The site on this DUF4440 domain-containing protein poses a mixed chemical problem: aromatic and aliphatic side chains lie among polar, acidic and basic ones, and burying the former can strip water from the latter. The binder was a nanobody. All structures and binding outcomes here were computed, not measured.

Target sequence: MISAVEVLTAWDKTLETQDFDHLRKYLSDDFQFENSQGEINNLEHTKTWCTAGALRIGNFKTIRENENYIVATHDVSESDRPASNVLVYAEQAGGRFTYWRIQRAFAV

Starting nanobody: EVQLVESGGGLVQPGGSLTLSCAASGFTVSLYDMAWYRQAPGKKRELVAGIDFMGFLEYMDSVKGRFTISRDNAKNSVYLQMNSLRAEDTAVYYCAARPPGASSTSERAYYWGQGTLVTVSS

A model of the two together, with the target as the first chain:
């Protein structure tokens, strides 16, 4: 089981350093990221926006986690935009995440 | 090479509807922050609607409930559905794109189309 804090920490480290190796080991080859409009990105698309720079996450709060999934919230910050709070649902199998979904938790 | 091509502008009566389209090439629209801006004669360009790579939406107050931004990843295109059009909506409408994480201080890191004219008159 990978905890929400562990994988979100890896996610933030990737955003900070633009080095996808921090996150890559937590993601399966068939990883899918679903954004708040239901748009699906694959592993390569996820790498592209994760390593673009400037974006950070923080204030991680675990709602529920087990061997199959995590549910958590975190903030998203960007220098020229109001901060957002994001709800994450993500599924894990075989020591890697296979599916990651976000929704805006509350408008700012 | 990044390219944005707007279409769908035209003349419409108050209360009417138009759909603007923006065809993108050189990048994937779902990975970028996409927006529609408009500029009326003698006025500064203003943000109308935006959809970021996370899918979060933004609208200027005067268009909320009347305009809808969307994108179609299969066609690599962005749309602006404009309903209940008013005379004050008359402007050239521009599609804009920004890579996620690009600084706003980097000379408005948005890529811009050439614009499409929307005229709302009786």
């Amino acid at each position: 089981m990978i905890s929400a804090v562990e994988v979100l920490t890896a996610w933030d480290k990737t955003l900070e350093t633009q080095d996808f190796d921090h996150l890559r080991k937590y993601l399966s080859d068939d990883f899918q990221f679903e954004n708040s409009q239901g748009e699906i990105n694959n592993l390569e698309h996820t790498k592209t926006w994760c390593t673009a720079g400037a974006l950070r996450i923080g204030n991680f709060k675990t709602i529920r986690e087990n061997e199959n999934y995590i549910v958590a919230t975190h903030d998203v910050s960007e220098s020229d935009r109001p901060a957002s709070n994001v709800l994450v649902y993500a599924e894990q199998a075989g020591g890697r995440f296979t599916y990651w979904r976000i929704q805006r938790a509350f408008a700012v | 090479e990044v390219q944005l091509v707007e279409s769908g502008g035209g003349l419409v009566q108050p209360g009417g509807s138009l759909t603007l389209s923006c065809a993108a090439s050189g990048f994937t629209v779902s990975l970028y922050d996409m927006a529609w801006y408009r500029q009326a004669p003698g006025k500064k360009r203003e943000l109308v609607a935006g959809i970021d790579f996370m899918g979060f939406l933004e609208y200027m107050d005067s268009v909320k409930g009347r305009f809808t931004i969307s994108r179609d990843n299969a066609k690599n295109s962005v749309y602006l559905q404009m309903n209940s059009l008013r005379a004050e909506d008359t402007a050239v409408y521009y599609c804009a794109a920004r890579p996620p994480g690009a600084s706003s201080t980097s000379e408005r890191a948005y890529y811009w189309g050439q614009g499409t004219l929307v005229t709302v008159s009786s």

Numbering is sequential along each chain, and residues are the binder's unless assigned to the target. Each design was compared with its template, the best sequence so far, which stayed in place unless stated otherwise.

## Design 1

Phe56Met+Ser104Gly changed a CDR2 ring lying against target Ser36, Val86, Gln103 and Arg104, and a CDR3 serine grazing target Asp80. The variant was predicted to bind more weakly than the template. Gly104 made a backbone hydrogen bond to target Ser79, but Met56 reached only target Arg104, suggesting inadequately compensated packing losses.

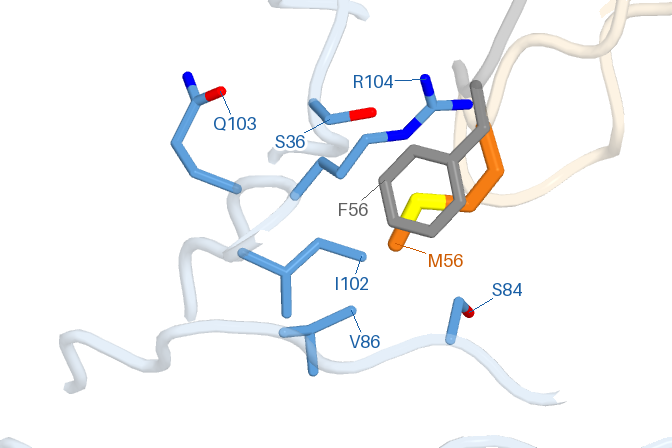
Phe56Met (old side chain gray, new orange) with target Ser36, Val86, Gln103 and Arg104 (blue). Only one of the repeated predictions is pictured each time, with dashes for its possible hydrogen bonds; a bond that most other predictions lack is treated as absent in the text.

## Design 2

Leu57Thr+Glu58Asp replaced a leucine resting on target Gln37 and a glutamate without a lasting partner. Predicted affinity was about the same. The Thr57 backbone hydrogen-bonded to target Arg104, and Asp58 formed salt bridges with target Arg81 and Arg104. Desolvation and lost packing may have offset these gains.

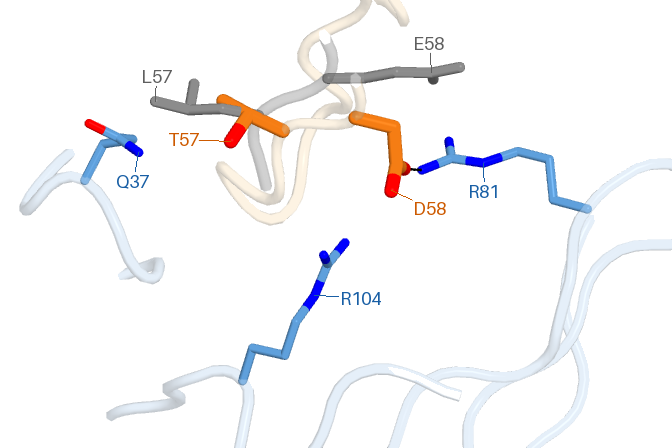
Leu57Thr+Glu58Asp with target Gln37, Arg81 and Arg104.

## Design 3

Gly55Glu+Ala102Leu altered a glycine whose backbone hydrogen-bonded to target Ser36 and Gln37, and an unengaged alanine. Modelled binding was far looser. No reliable complex emerged; position 55 may need glycine's small size or backbone freedom.

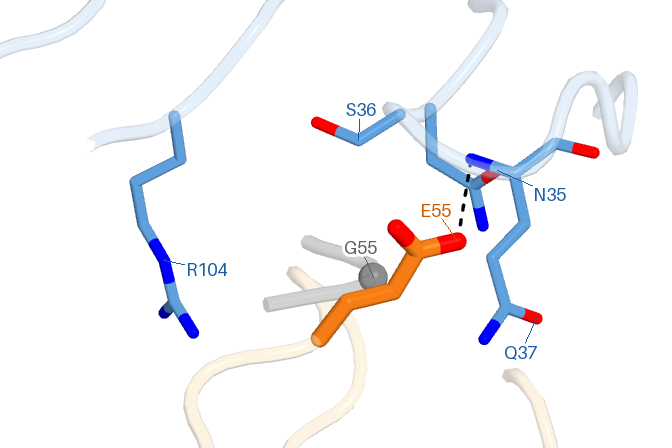
Gly55Glu with target Asn35, Ser36 and Gln37.

## Design 4

Arg98His+Ala102Ser changed an arginine near the like-charged target Arg81, and the unengaged alanine. The pair was expected to leave binding essentially unchanged. His98 had no persistent contact, and Ser102 brushed target Glu78. Relieving the repulsion apparently brought little net benefit.

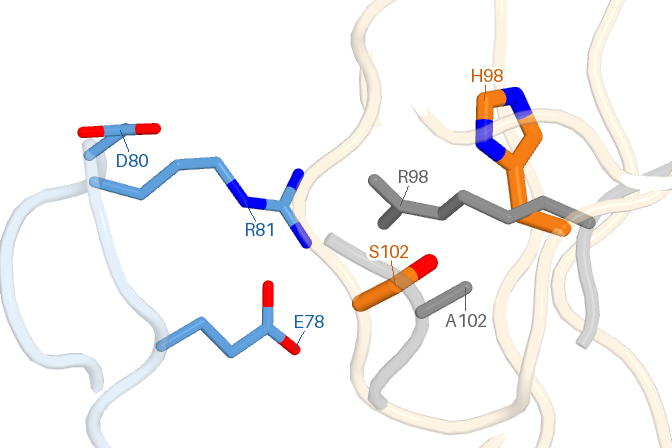
Arg98His+Ala102Ser with target Glu78, Asp80 and Arg81.

## Design 5

Phe56Trp+Leu57Gln enlarged the ring beside target Val86 and Arg104 and replaced the leucine on target Gln37. These changes were expected to weaken binding. The binder's placement was uncertain, so contacts could not explain the loss.

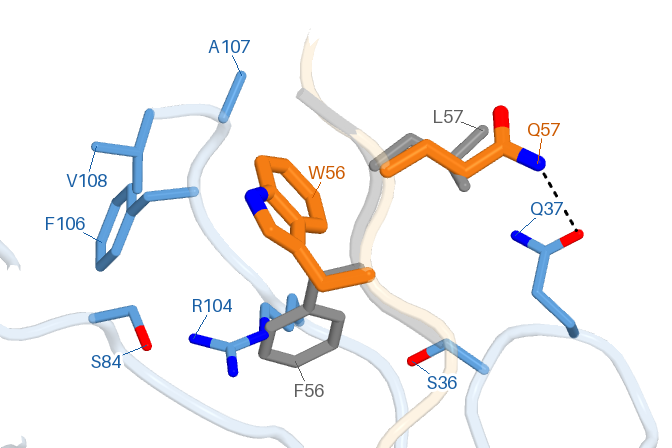
Phe56Trp+Leu57Gln with target Ser36, Gln37 and Arg104.

## Design 6

Phe56Asn+Ser104Asp exchanged that same ring for an amide and put an acid where serine grazed target Asp80. The variant was a far weaker binder in prediction. No dependable structure resulted, though lost packing and repulsion between acids were both plausible.

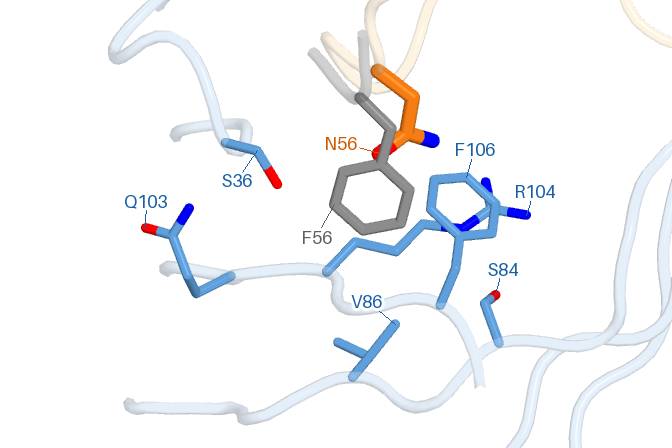
Phe56Asn with target Ser36, Val86 and Arg104.

## Design 7

Asp33His+Gly101Gln replaced a CDR1 aspartate salt-bridged to target Arg81 and a CDR3 glycine skimming target Ala52 and Ala54. The computed result was a gain in affinity, and this design became the template. His33 and Gln101 only brushed target Arg81 and Ala52, respectively, while binder Thr105 newly settled against target Arg81. That packing may have helped, but neither change could be credited alone.

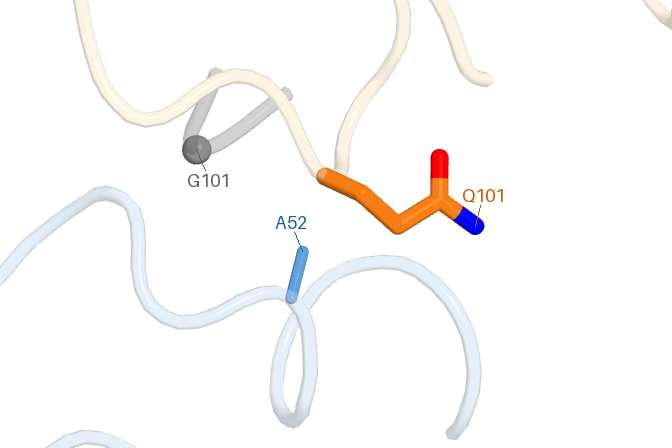
Gly101Gln with target Ala52, the old binder overlaid on the new pose.

## Design 8

Met54Phe+Phe56Gly+Arg108Asp spanned CDR2 and CDR3. Met54 had touched target Val76 and Ile102 and paired backbones with target Ser36; Phe56 had covered target Ser36, Val86 and Arg104; Arg108 had no stable partner. Modelled binding was tighter, and all three changes were carried forward.

Phe54 kept the backbone pairing and nestled among target Phe33, Trp49, Leu55, Val76, Ile102 and Arg104. Gly56 grazed target Phe106, and Asp108 stayed unengaged. Ser30 gained a hydrogen bond to target Asn41, and Asp52 a salt bridge to target Arg104, although it neared the like-charged target Glu78. Phe53 left target Leu55. Fuller occupation of the largely hydrophobic pocket plausibly outweighed losing the ring at 56.

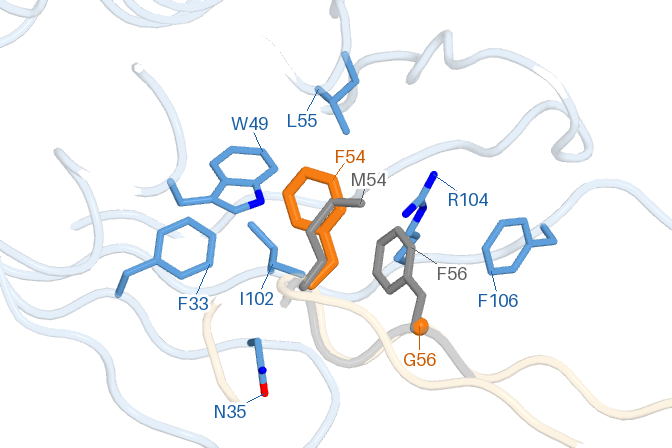
Met54Phe+Phe56Gly with target Phe33, Trp49, Ile102 and Phe106.

## Design 9

Leu57Ser+Pro100Leu changed residues resting on target Gln37 and Ala52, respectively. In the model, the variant appeared far weaker. It could not be placed reliably; losing leucine's packing or proline's restraint on CDR3 might have been responsible.

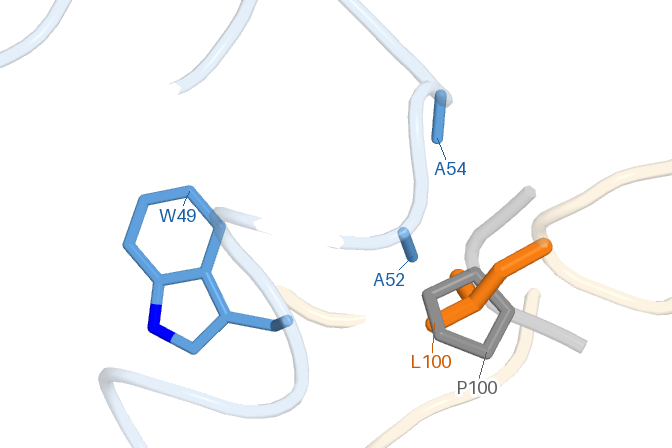
Pro100Leu with target Trp49, Ala52 and Ala54.

## Design 10

Phe54Leu+Leu57Tyr replaced the ring in the target's pocket and the leucine on target Gln37. The pair was expected to weaken binding greatly. The geometry was unresolved, but leucine may have underfilled the pocket, or tyrosine crowded its surroundings.

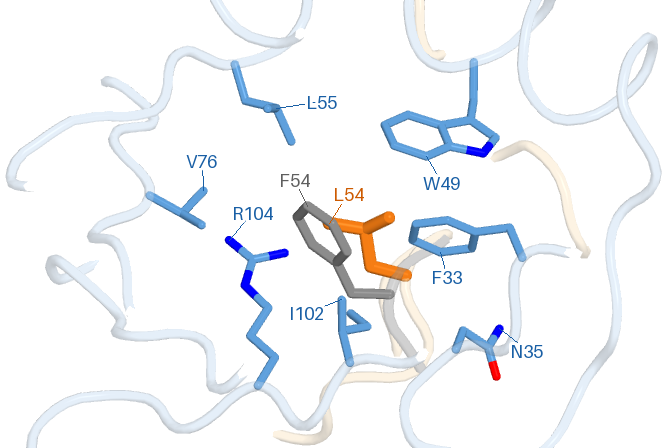
Phe54Leu with target Phe33, Trp49, Val76 and Ile102.

## Design 11

Leu31Gln+His33Glu+Asp52Tyr altered a leucine against target His45 and Thr48, a histidine brushing target Arg81, and an aspartate bridging target Arg81 and Arg104. The variant was predicted to be far weaker than the template. With no trustworthy complex, lost salt bridges and helix packing remained only possible causes.

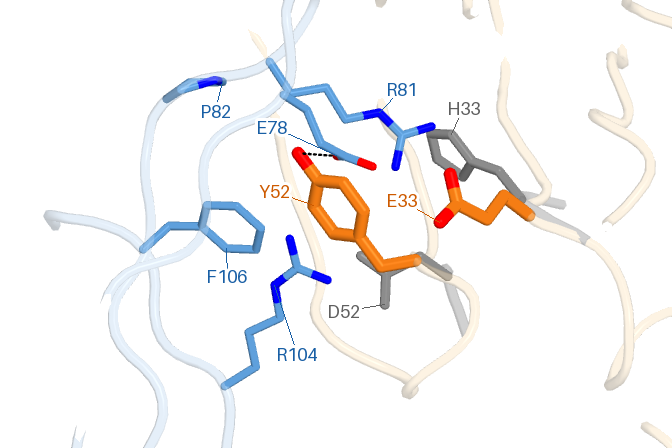
Asp52Tyr+His33Glu with target Glu78, Arg81 and Arg104.

## Design 12

Phe54Met+Gln101Gly+Thr105Ser changed the pocket ring, a glutamine skimming target Ala52 and Ala54, and a threonine packed against and hydrogen-bonded to target Asp80. Computation indicated a loss in affinity. Met54 kept its backbone bonds but packed only against target Ile102 and Arg104, and Ser105 scarcely reached target Asp80. Phe53 traded target Phe33 and Asn41 for target Leu55. Poorer packing in either loop could have contributed.

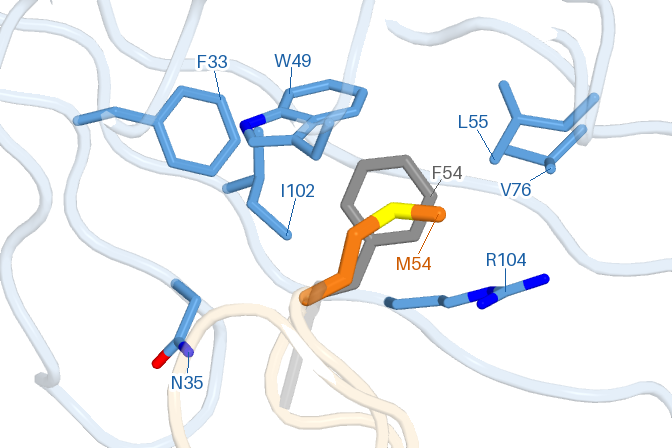
Phe54Met with target Phe33, Trp49, Ile102 and Arg104.

## Design 13

Gln101Gly+Ser106Asn replaced the glutamine near target Ala52 and Ala54 and a serine lacking steady contacts. Predicted binding was tighter, and this design became the template. Gly101 lightly touched target Ala52, Gly53 and Ala54, and Asn106 remained unengaged, so contacts did not explain the gain.

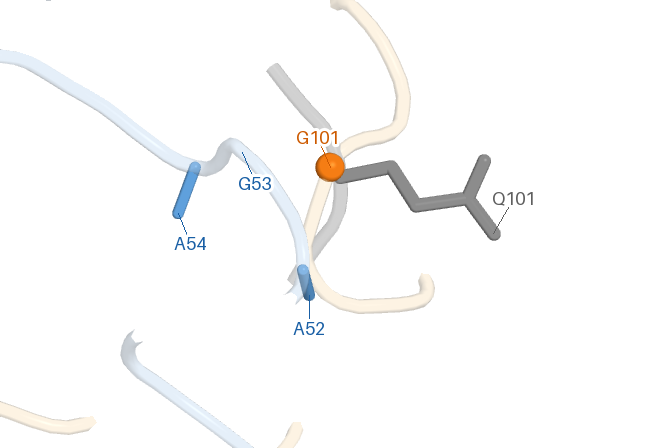
Gln101Gly with target Ala52, Gly53 and Ala54.

## Design 14

Phe54Met+Asp108Arg returned the pocket ring and an unengaged aspartate to their starting identities. The modelled complex appeared far weaker. Met54 lacked the ring's contacts with target Phe33 and Trp49, Phe53 shifted as in design 12, and Arg108 found no partner. Lost aromatic packing was the likely cause, although a charge effect could not be excluded.

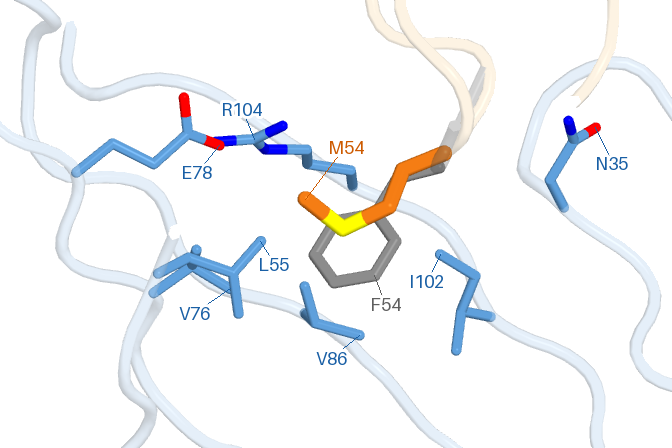
Phe54Met with target Val76, Ile102 and Arg104.

## Design 15

Phe54Met+Gly55Met replaced the pocket ring and the glycine hydrogen-bonded to target Gln37. These changes were expected to weaken binding severely. No credible arrangement emerged; a side chain at 55 may have compounded the ring's loss.

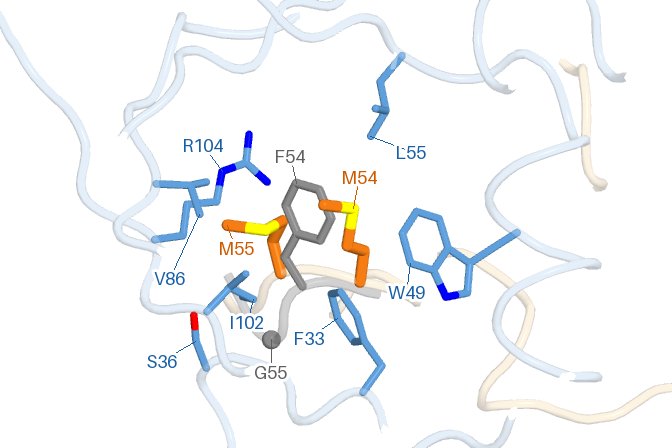
Phe54Met+Gly55Met with target Phe33, Ser36 and Trp49.

## Design 16

Phe53Asp+Leu57His+Gly101Leu changed a ring against target Phe33, Asn41 and Trp49, the leucine on target Gln37, and the glycine near target Ala52. The variant was a much weaker predicted binder. Its position was uncertain, but burying a carboxylate among aromatic rings would probably be costly.

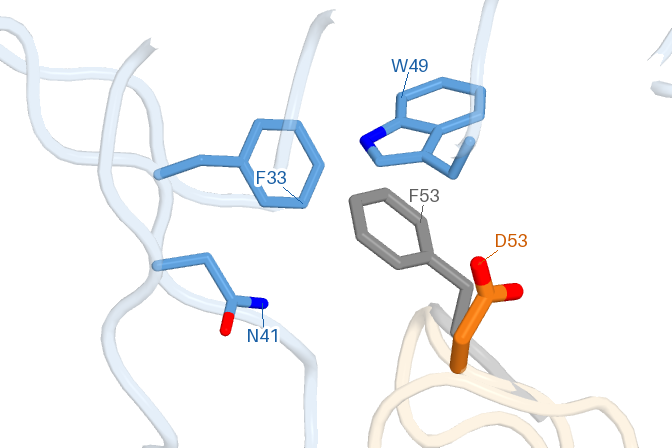
Phe53Asp with target Phe33, Asn41 and Trp49.

## Design 17

His33Asp+Asp108Arg reverted the histidine brushing target Arg81 and the unengaged aspartate. The calculation pointed to a loss in affinity. Asp33 regained its salt bridge to target Arg81 but lay near target Glu78, while Arg108 stayed free. Repulsion between the acids or the charge reversal at 108 may have outweighed the bridge.

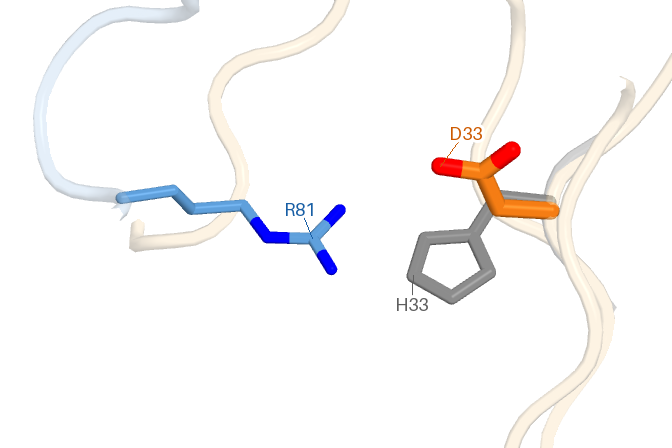
His33Asp with target Arg81.

## Design 18

Asp52Ser+Ser104Asp replaced the aspartate bridging target Arg81 and Arg104 and the serine grazing target Asp80. Computed binding was far looser. Ser52 made no lasting contact, Ser30 lost target Asn41, and Phe54 lost target Arg104. Asp104 lay against target Arg81, and the Leu31 backbone hydrogen-bonded to target Trp49, apparently too little to replace the salt bridges.

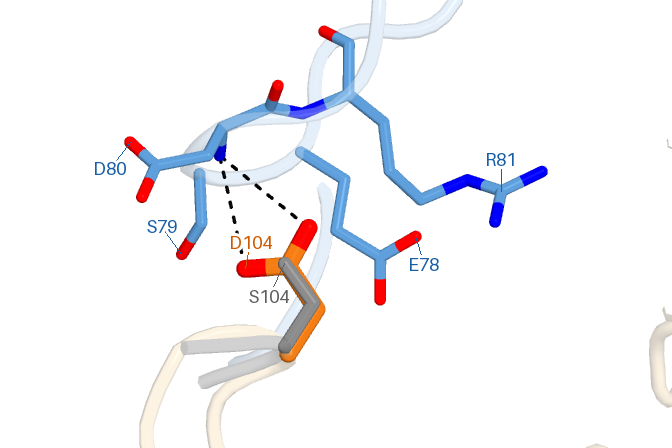
Ser104Asp with target Glu78, Asp80 and Arg81.

## Final sequence and site preferences

Design 13 was the best overall: EVQLVESGGGLVQPGGSLTLSCAASGFTVSLYHMAWYRQAPGKKRELVAGIDFFGGLEYMDSVKGRFTISRDNAKNSVYLQMNSLRAEDTAVYYCAARPPGASSTNEDAYYWGQGTLVTVSS

It carried Asp33His+Met54Phe+Phe56Gly+Ser106Asn+Arg108Asp, with position 101 back at glycine. It was predicted to bind far better than the start, with moderate confidence in the interface.

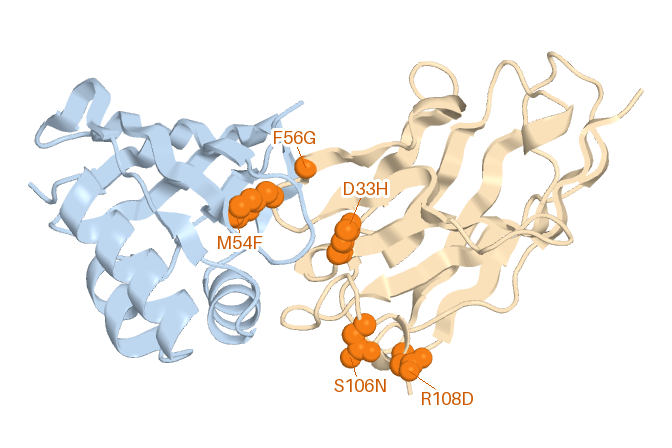
The final complex, with the target pale blue, the binder pale orange and side chains differing from the start as orange spheres.

The predictions favored an interface centered on CDR2: phenylalanines at 53 and 54 against target Phe33 and Trp49, aspartate at 52 pairing with target Arg81 and Arg104, and glycine at 55. The backbone of residues 53 to 55 hydrogen-bonded along target Asn35, Ser36 and Gln37. Around this core, nonpolar Leu31 and Pro100 rested on helical target residues, Thr105 met target Asp80, and framework Arg71 and Asn73 engaged target Glu39. Position 57 accepted leucine or, alongside Asp58, threonine, and Phe56 was dispensable in the combination that introduced Phe54.

The predictions disfavored designs that removed the rings at 53 or 54, the acid at 52 or the proline at 100, or that added a side chain at 55 or an acid at 104. Because changes always came in groups, each of these preferences remained an inference.